A methionine in the short loop between two strands marks this site on a winged helix-turn-helix domain-containing protein from Eubacteriales. The structures and binding outcomes described here were all computed, and reflect the quality of predicted interfaces without support from experiment.

Target sequence: MLNKQVEYLTIKSIRGKISTFLIEQYNTFGSLTFVLPMNRKEFAEFLNVSRPSLSREMSRMRDEGIIDFHMSAVKIIDLDRLKKHL

Starting minibinder, 92 residues: SELVEEALELFREPLEDVLREAEERGIDAEWYAEVVIESFRQLIKRHLEENGGKLSKSELRRIARGYAERLEEALERAAEEDEDEDEDEDED

A model of the two together, with the target as the first chain:
Amino acid sequence: MLNKQVEYLTIKSIRGKISTFLIEQYNTFGSLTFVLPMNRKEFAEFLNVSRPSLSREMSRMRDEGIIDFHMSAVKIIDLDRLKKHL
Amino acid sequence: SELVEEALELFREPLEDVLREAEERGIDAEWYAEVVIESFRQLIKRHLEENGGKLSKSELRRIARGYAERLEEALERAAEEDEDEDEDEDED
């Protein structure tokens, strides 16, 4: 209960928060692809970051080939690079 | 794996409606299908593990339709933000 949420609270970078969340989804579901149960605004609220900052960082991660996404659908493209931002 | 393949077959019909909606919102249907078919496969594997490797056809159908409904809801909720999701950075 508290170990993952405490880890989130200590994460300072937006990319670190995104990466932690997506890796948790991968670990839980065993899939590199998934559809988040939240829209971008809700995701930003969950991560405690602004929506514009979240959108910009996700776009940067997509441009770098780490993830792909459309709306709430996400593909983890390079899991190793995603893990480096933990 | 035979039950996973049966579930995937039961998922095809509900998926068609979801893919049509995704295309209407500008998402490539083949891309979206790849995402959701694999995530559905993993969802079924988890249900099988929870149920001793046994699920009836009606249970598989219920899971497939339920997942499709969740996908439609996710598309609708994301569409409510289409005008707010600005990818081209028009701030300056």

In the starting model, that methionine, target Met71, lay against binder Arg25, Ile27 and Ala78. The binder's helix 2 crossed the target's strands and reached its Phe29, while helix 3 and the following loop met a polar patch around target Asn39. Each candidate was made from the best design so far and compared with it.

## Candidate 1

Y32F, Q42N, E81D and E85M together were expected to reduce affinity sharply. In helix 2, Phe32 still lay against target Ala73, while Asn42 left target Gly30 and hydrogen-bonded to Ser31. The shorter Asp81 kept the loop's salt bridge to target Arg51 but lost Arg40, and Met85 in helix 4 settled against Arg51. These modest changes did not clearly explain so large a decline.

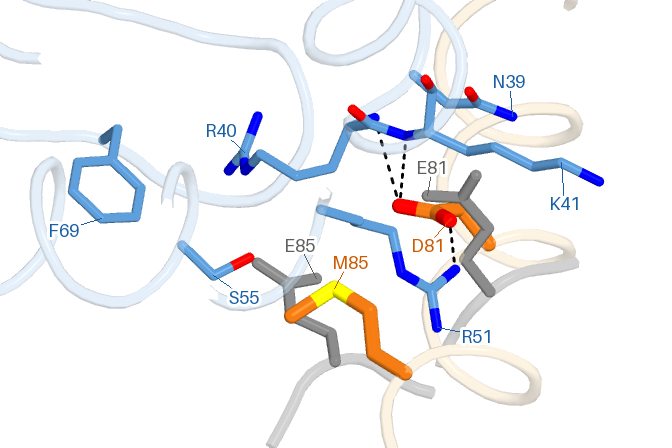
E81D and E85M are shown with old side chains in gray, new ones in orange and target residues, including Asn39, Arg40, Lys41 and Arg51, in blue. Here and below, any dashes link polar atoms that lie close in one sampled model; the text goes by what most predictions agree on, which may be fewer bonds.

## Candidate 2

Pairing W31Y with E72P was also expected to reduce affinity greatly. Binder Trp31 had covered the target's strands and hydrogen-bonded to their Asp68, but the variant could not be placed reliably. Binder Glu72 had no stable contact, yet proline lacks the amide hydrogen a helix needs and may have disrupted helix 3. The two effects could not be separated.

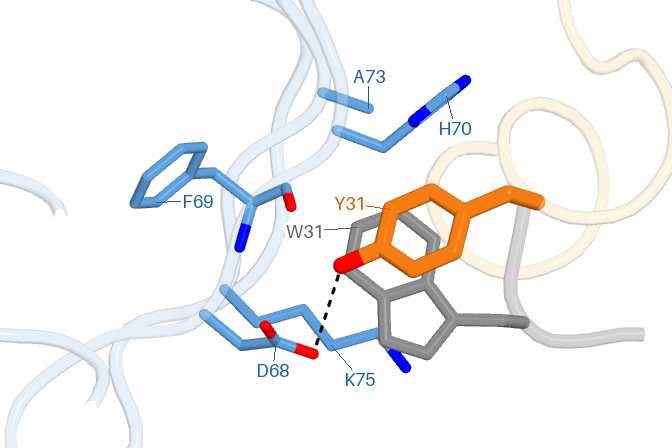
W31Y is shown beside target Asp68, Phe69, His70, Ala73 and Lys75.

## Candidate 3

With R25W and R46F, predicted affinity fell. Trp25 in helix 1 preserved the contact with target Met71, whereas Phe46 in helix 2 lost the one arginine had made with target Phe29. A long, flexible side chain may reach that ring more easily than a rigid aromatic one.

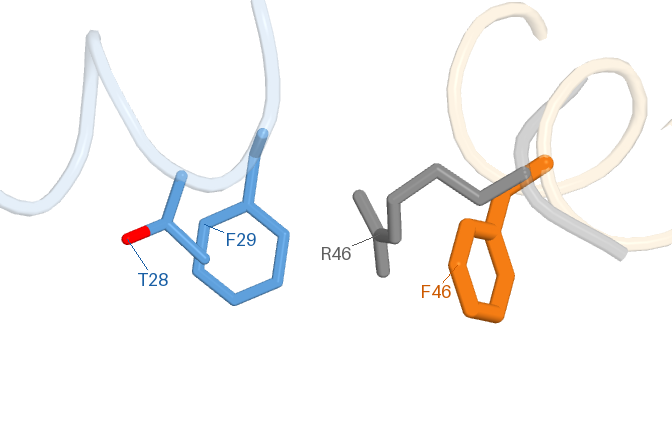
R46F is shown with target Thr28 and Phe29.

## Candidate 4

V35I, E38F, A74I and L75F brought a large expected reduction in affinity, and no dependable binding arrangement emerged. Val35 in helix 2 had nestled against target Thr33, Phe34 and Lys75, while the other positions only grazed the surface. Every mutation added bulk, which may have held helices 2 and 3 away from the target.

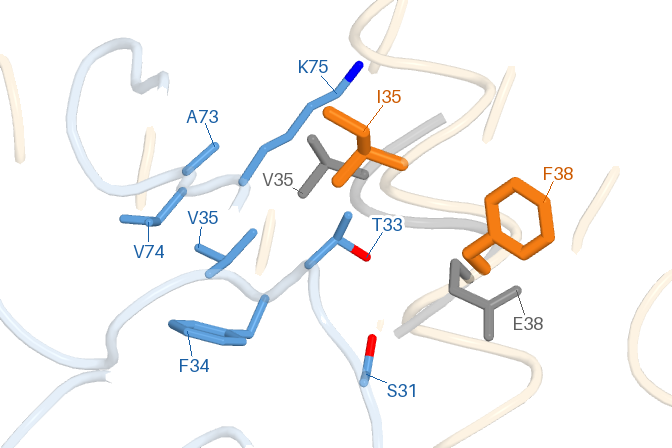
V35I and E38F are shown near target Ser31, Thr33, Phe34 and Lys75, with the variant laid onto the earlier design's pose.

## Candidate 5

The combination of E34F and L75M was expected to reduce affinity severely. Phenylalanine removed the charge through which Glu34 in helix 2 had paired with target Lys75, whereas Leu75 in the binder's helix 3 had merely brushed target Met71. The lost salt bridge was the likelier cause, although the new complex was too uncertain to inspect.

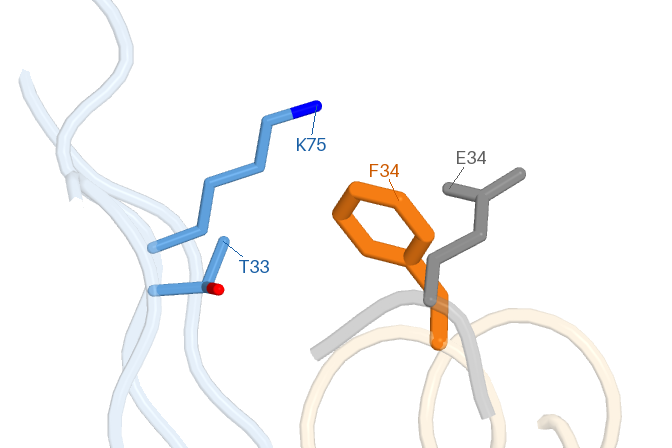
E34F is shown with target Thr33 and Lys75.

## Candidate 6

After W31E and A78H, predicted affinity dropped steeply, and the binder had no well-defined position. Glutamate replaced a broad ring with a negative charge near target Asp68, plausibly trading packing for repulsion. Histidine may also have crowded the spot where Ala78 in helix 3 had touched target Met71.

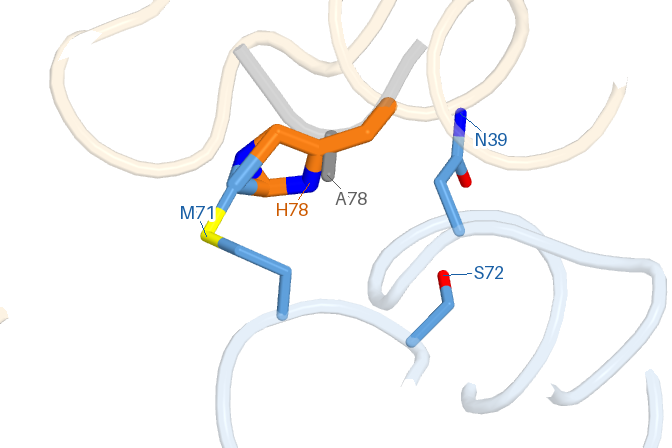
A78H is shown near target Asn39, Met71 and Ser72.

## Candidate 7

Y32H, R46Q, A78R and A79K were expected to reduce affinity by a wide margin. Binder Tyr32 had rested on target Ala73 and Arg46 on target Phe29, while both alanines in helix 3 lay by target Met71. Long cationic side chains may have fitted poorly there, but without a trustworthy model of the complex the cause remained open.

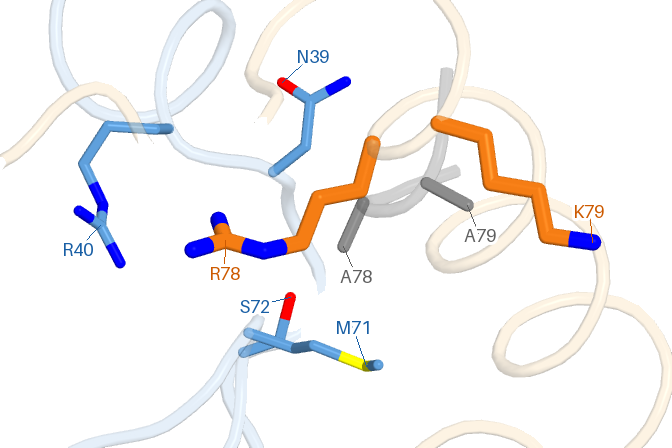
A78R and A79K are shown with target Asn39, Arg40, Met71 and Ser72.

## Candidate 8

For R46Q, E81M, E87V and E89P, the prediction was much lower affinity. Binder Gln46 only skimmed target Phe29. Met81 stayed against target Asn39 and Lys41 but could not reproduce glutamate's hydrogen bonds to the backbone or its salt bridge to Arg51. Val87 and Pro89 offered little contact, and proline may have disturbed helix 4. No single mutation could be blamed.

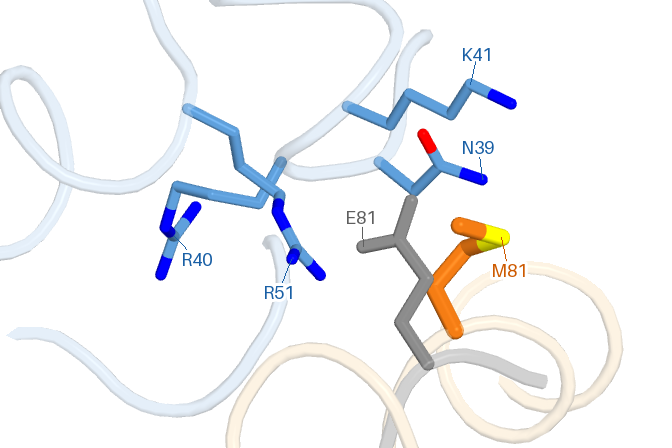
E81M is shown beside target Asn39, Arg40, Lys41 and Arg51.

## Candidate 9

I27F, W31Y, Q42G and R46K were expected to enhance affinity, and this candidate replaced the starting sequence as the best design so far. Tyr31 retained tryptophan's contacts and added a hydrogen bond to the backbone of target Phe69, suggesting that proline had been the trouble in candidate 2. Farther along helix 2, Lys46 lay against target Phe29 and bonded to the Asn27 backbone, while Gly42 gave up most of glutamine's contact.

In the preceding loop, Phe27 kept target Met71 but left His70, which binder Asp28 now engaged. Binder Arg25 and Ala78 no longer pressed against Met71. The new hydrogen bonds may have outweighed these losses, though credit belonged to the set as a whole.

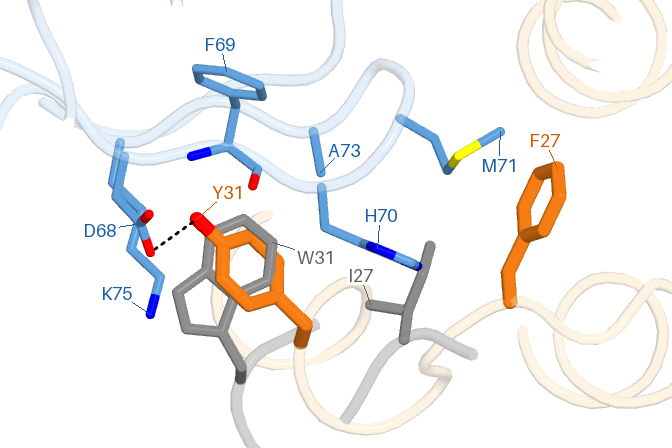
W31Y and I27F are shown with target Asp68, Phe69, His70 and Met71.

## Candidate 10

E34R with L43M was expected to reduce affinity substantially. In helix 2, Met43 reproduced leucine's contacts with target Phe29, but Arg34 lost the salt bridge to target Lys75 and found no other partner. Taken with candidate 5, this suggested that the lysine needed an acidic residue opposite it.

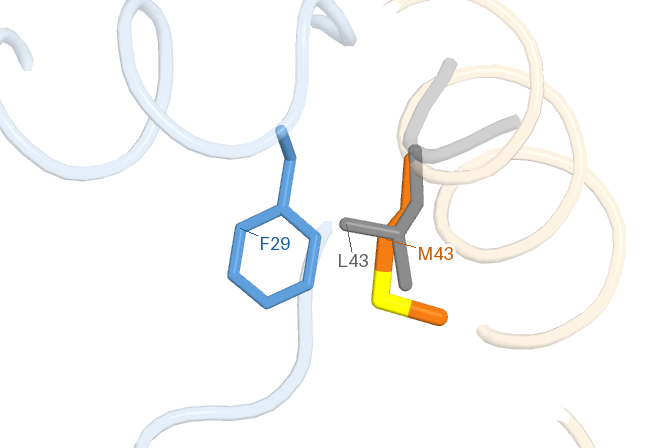
L43M is shown against target Phe29.

## Candidate 11

With R70Y and E81D, predicted affinity rose, and both mutations were carried forward into the best design so far. Arg70 in helix 3 had touched target Phe29. Tyrosine kept that contact, spread onto target Val35 and Pro37, and hydrogen-bonded to the valine's backbone, a pattern suited to a nonpolar ring tipped with a hydroxyl.

Binder Asp81 maintained the salt bridge to target Arg51 and exchanged packing against Lys41 for a hydrogen bond to its backbone. Tyrosine seemed the likelier contributor, but neither mutation was tried alone.

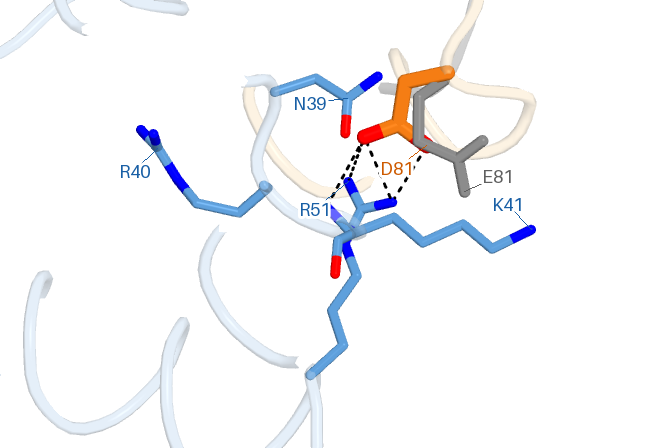
E81D is shown among target Asn39, Arg40, Lys41 and Arg51.

## Candidate 12

V35W and G42Q, both in helix 2, were expected to reduce affinity heavily. Tryptophan reached across to target Asp68, Phe69 and Val74 but lost valine's backbone hydrogen bond to Thr33 and its contact with Phe34. The binder shifted, and its Tyr31 lost the bond to the target's Phe69 backbone. Gln42 touched target Ser31, and binder Lys46 gained a bond to target Thr28, but the large indole had probably displaced a better fit.

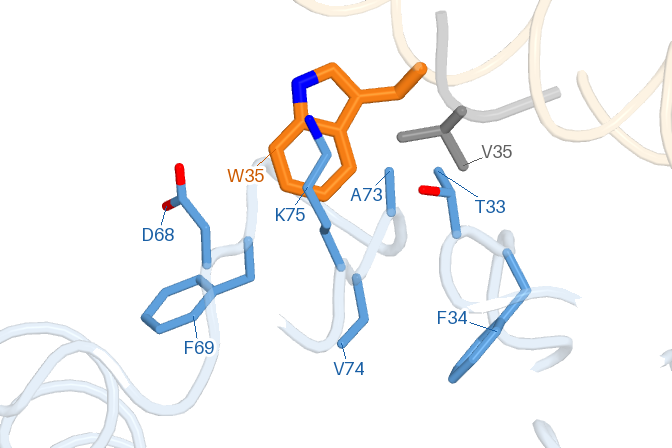
V35W is shown with target Thr33, Phe34, Asp68, Phe69 and Val74.

## Candidate 13

D28K, Y67H, D90A and E91L left expected affinity essentially unchanged. Lys28 kept the loop's hydrogen bond to target His70, presumably because a backbone interaction depends little on the side chain. His67 in helix 3 still met target Phe29. In the binder's tail, Leu91 stayed free and Ala90 gave up a salt bridge to target Arg62 at no evident net cost. These mutations were not kept.

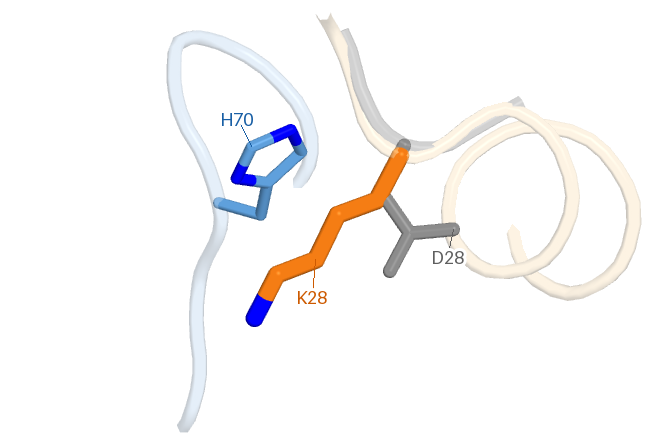
D28K is shown next to target His70.

## Candidate 14

Introducing D81Q and D86I made little difference to predicted affinity, and neither was retained. Gln81 stayed against target Asn39 but lost the salt bridge to Arg51 and the bond to the Lys41 backbone. Ile86 in helix 4 lost only a glancing contact with target Arg51. The charge at binder position 81 thus appeared less important than its contacts implied.

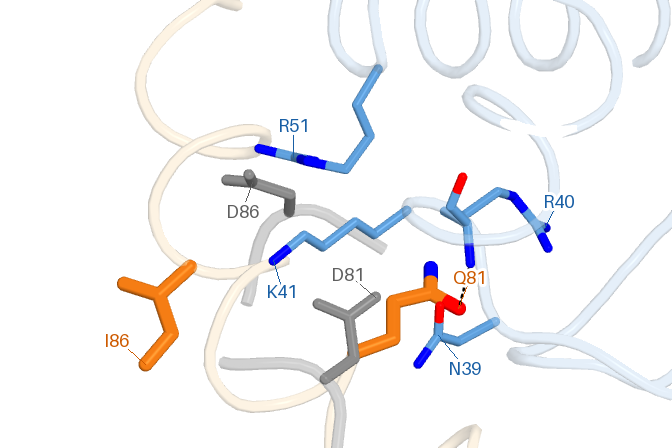
D81Q and D86I are shown near target Asn39, Arg40, Lys41 and Arg51.

## Candidate 15

S39H and E87W were expected to reduce affinity. His39 in helix 2 remained against target Phe29 and Phe34 and added a hydrogen bond to the target's Val35 backbone. However, Phe29 lost its backbone bond with binder Leu43 and its packing with binder Tyr67 and Tyr70. Since Trp87 in helix 4 hardly reached the target, crowding by histidine was the more plausible explanation.

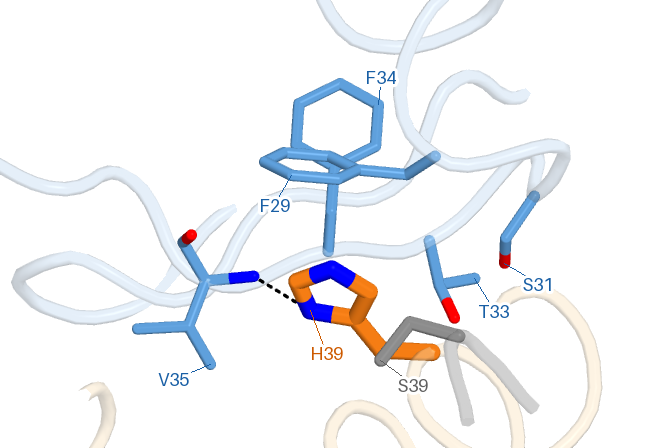
S39H is shown with target Phe29, Phe34 and Val35.

## Candidate 16

With L43F, L71Y, D81N and D90S came a steep fall in expected affinity. Phe43 and Tyr71 still met target Phe29 and Val35, respectively, but binder Tyr70 no longer lay against that valine. Binder Ser39 left target Phe34 and bonded to the Thr33 backbone. Asn81 and Ser90 lost salt bridges to target Arg51 and Arg62. Those bridges had seemed dispensable separately, which cast suspicion on the larger rings in helices 2 and 3.

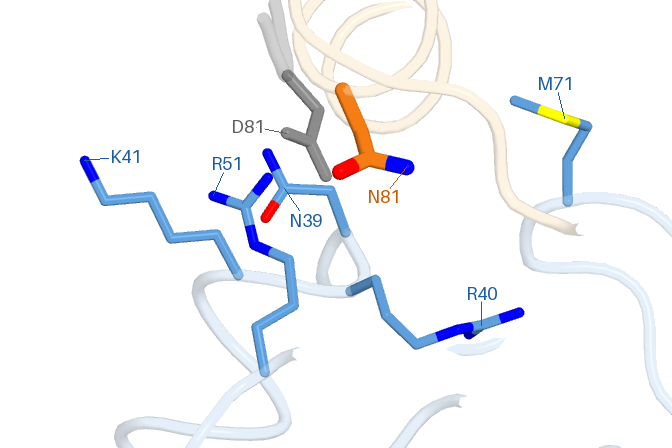
D81N is shown beside target Asn39, Arg40, Lys41 and Arg51.

## Candidate 17

D28I, Y32R, K46M and A78V were expected to reduce affinity greatly, and yielded no credible docked structure. Tyr32 in helix 2 had fitted among target Val35, His70, Met71 and Ala73 while hydrogen-bonding to Ser72, a setting that may not suit arginine. Met46 could not supply lysine's bond to the target's Asn27 backbone. The branched side chains introduced near target His70 and Ser72 may also have contributed.

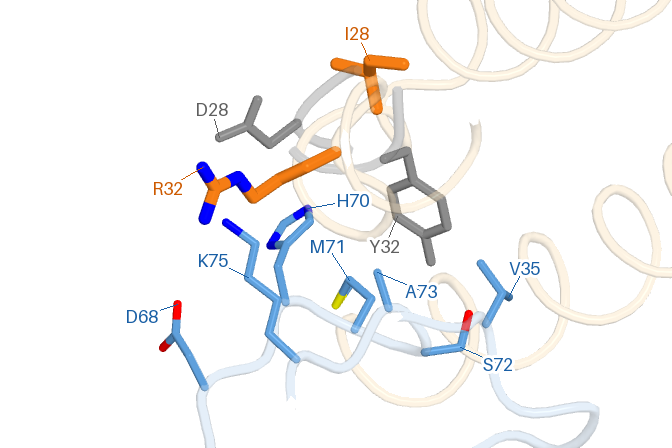
Y32R and D28I are shown with target Val35, His70, Met71, Ser72 and Ala73.

## What the predictions favored

Candidate 11 was the best overall, with far higher predicted affinity than the start and a confidently modelled interface. It carried I27F, W31Y, Q42G, R46K, R70Y and E81D.

Final sequence: SELVEEALELFREPLEDVLREAEERGFDAEYYAEVVIESFRGLIKKHLEENGGKLSKSELRRIARGYAEYLEEALERAAEDDEDEDEDEDED

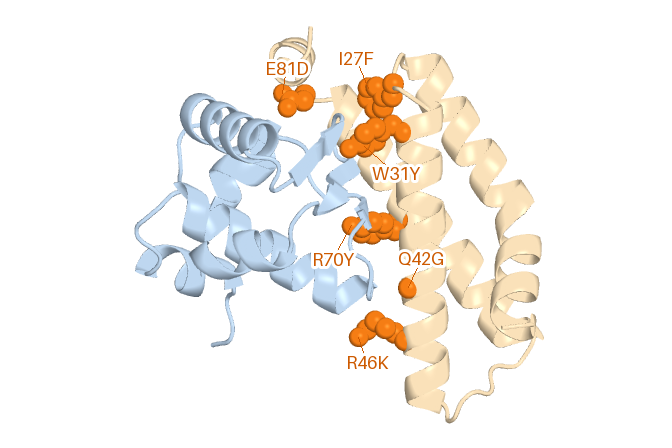
The whole final complex is shown with the target in pale blue, the binder in pale orange and side chains that differ from the start as orange spheres.

Along the target's strands, the predictions favored aromatic rings able to hydrogen-bond, with binder Tyr31 facing Asp68 and Phe69, and binder Tyr32 facing Ser72. Beside them, the preferred binder had a hydrophobic residue at 27 for target Met71, an acid at 34 for target Lys75 and a compact valine at 35. Around target Phe29, it had a small Ser39, an aliphatic Leu43, a flexible hydrogen-bond donor in Lys46, a ring at 67 and a Tyr70 that extended to target Val35 and Pro37. Binder Arg77 paired with target Glu42 but was never varied.

The side chain at binder position 28 and the charges at 81 and 90 appeared more negotiable. Because mutations always came in groups, these preferences remained inferences. The predictions argued against proline within helices, loss of the acid at 34, charged replacements for the rings at 31 and 32, and extra bulk at close-fitting positions such as 35 and 39, where new contacts came at the expense of existing ones.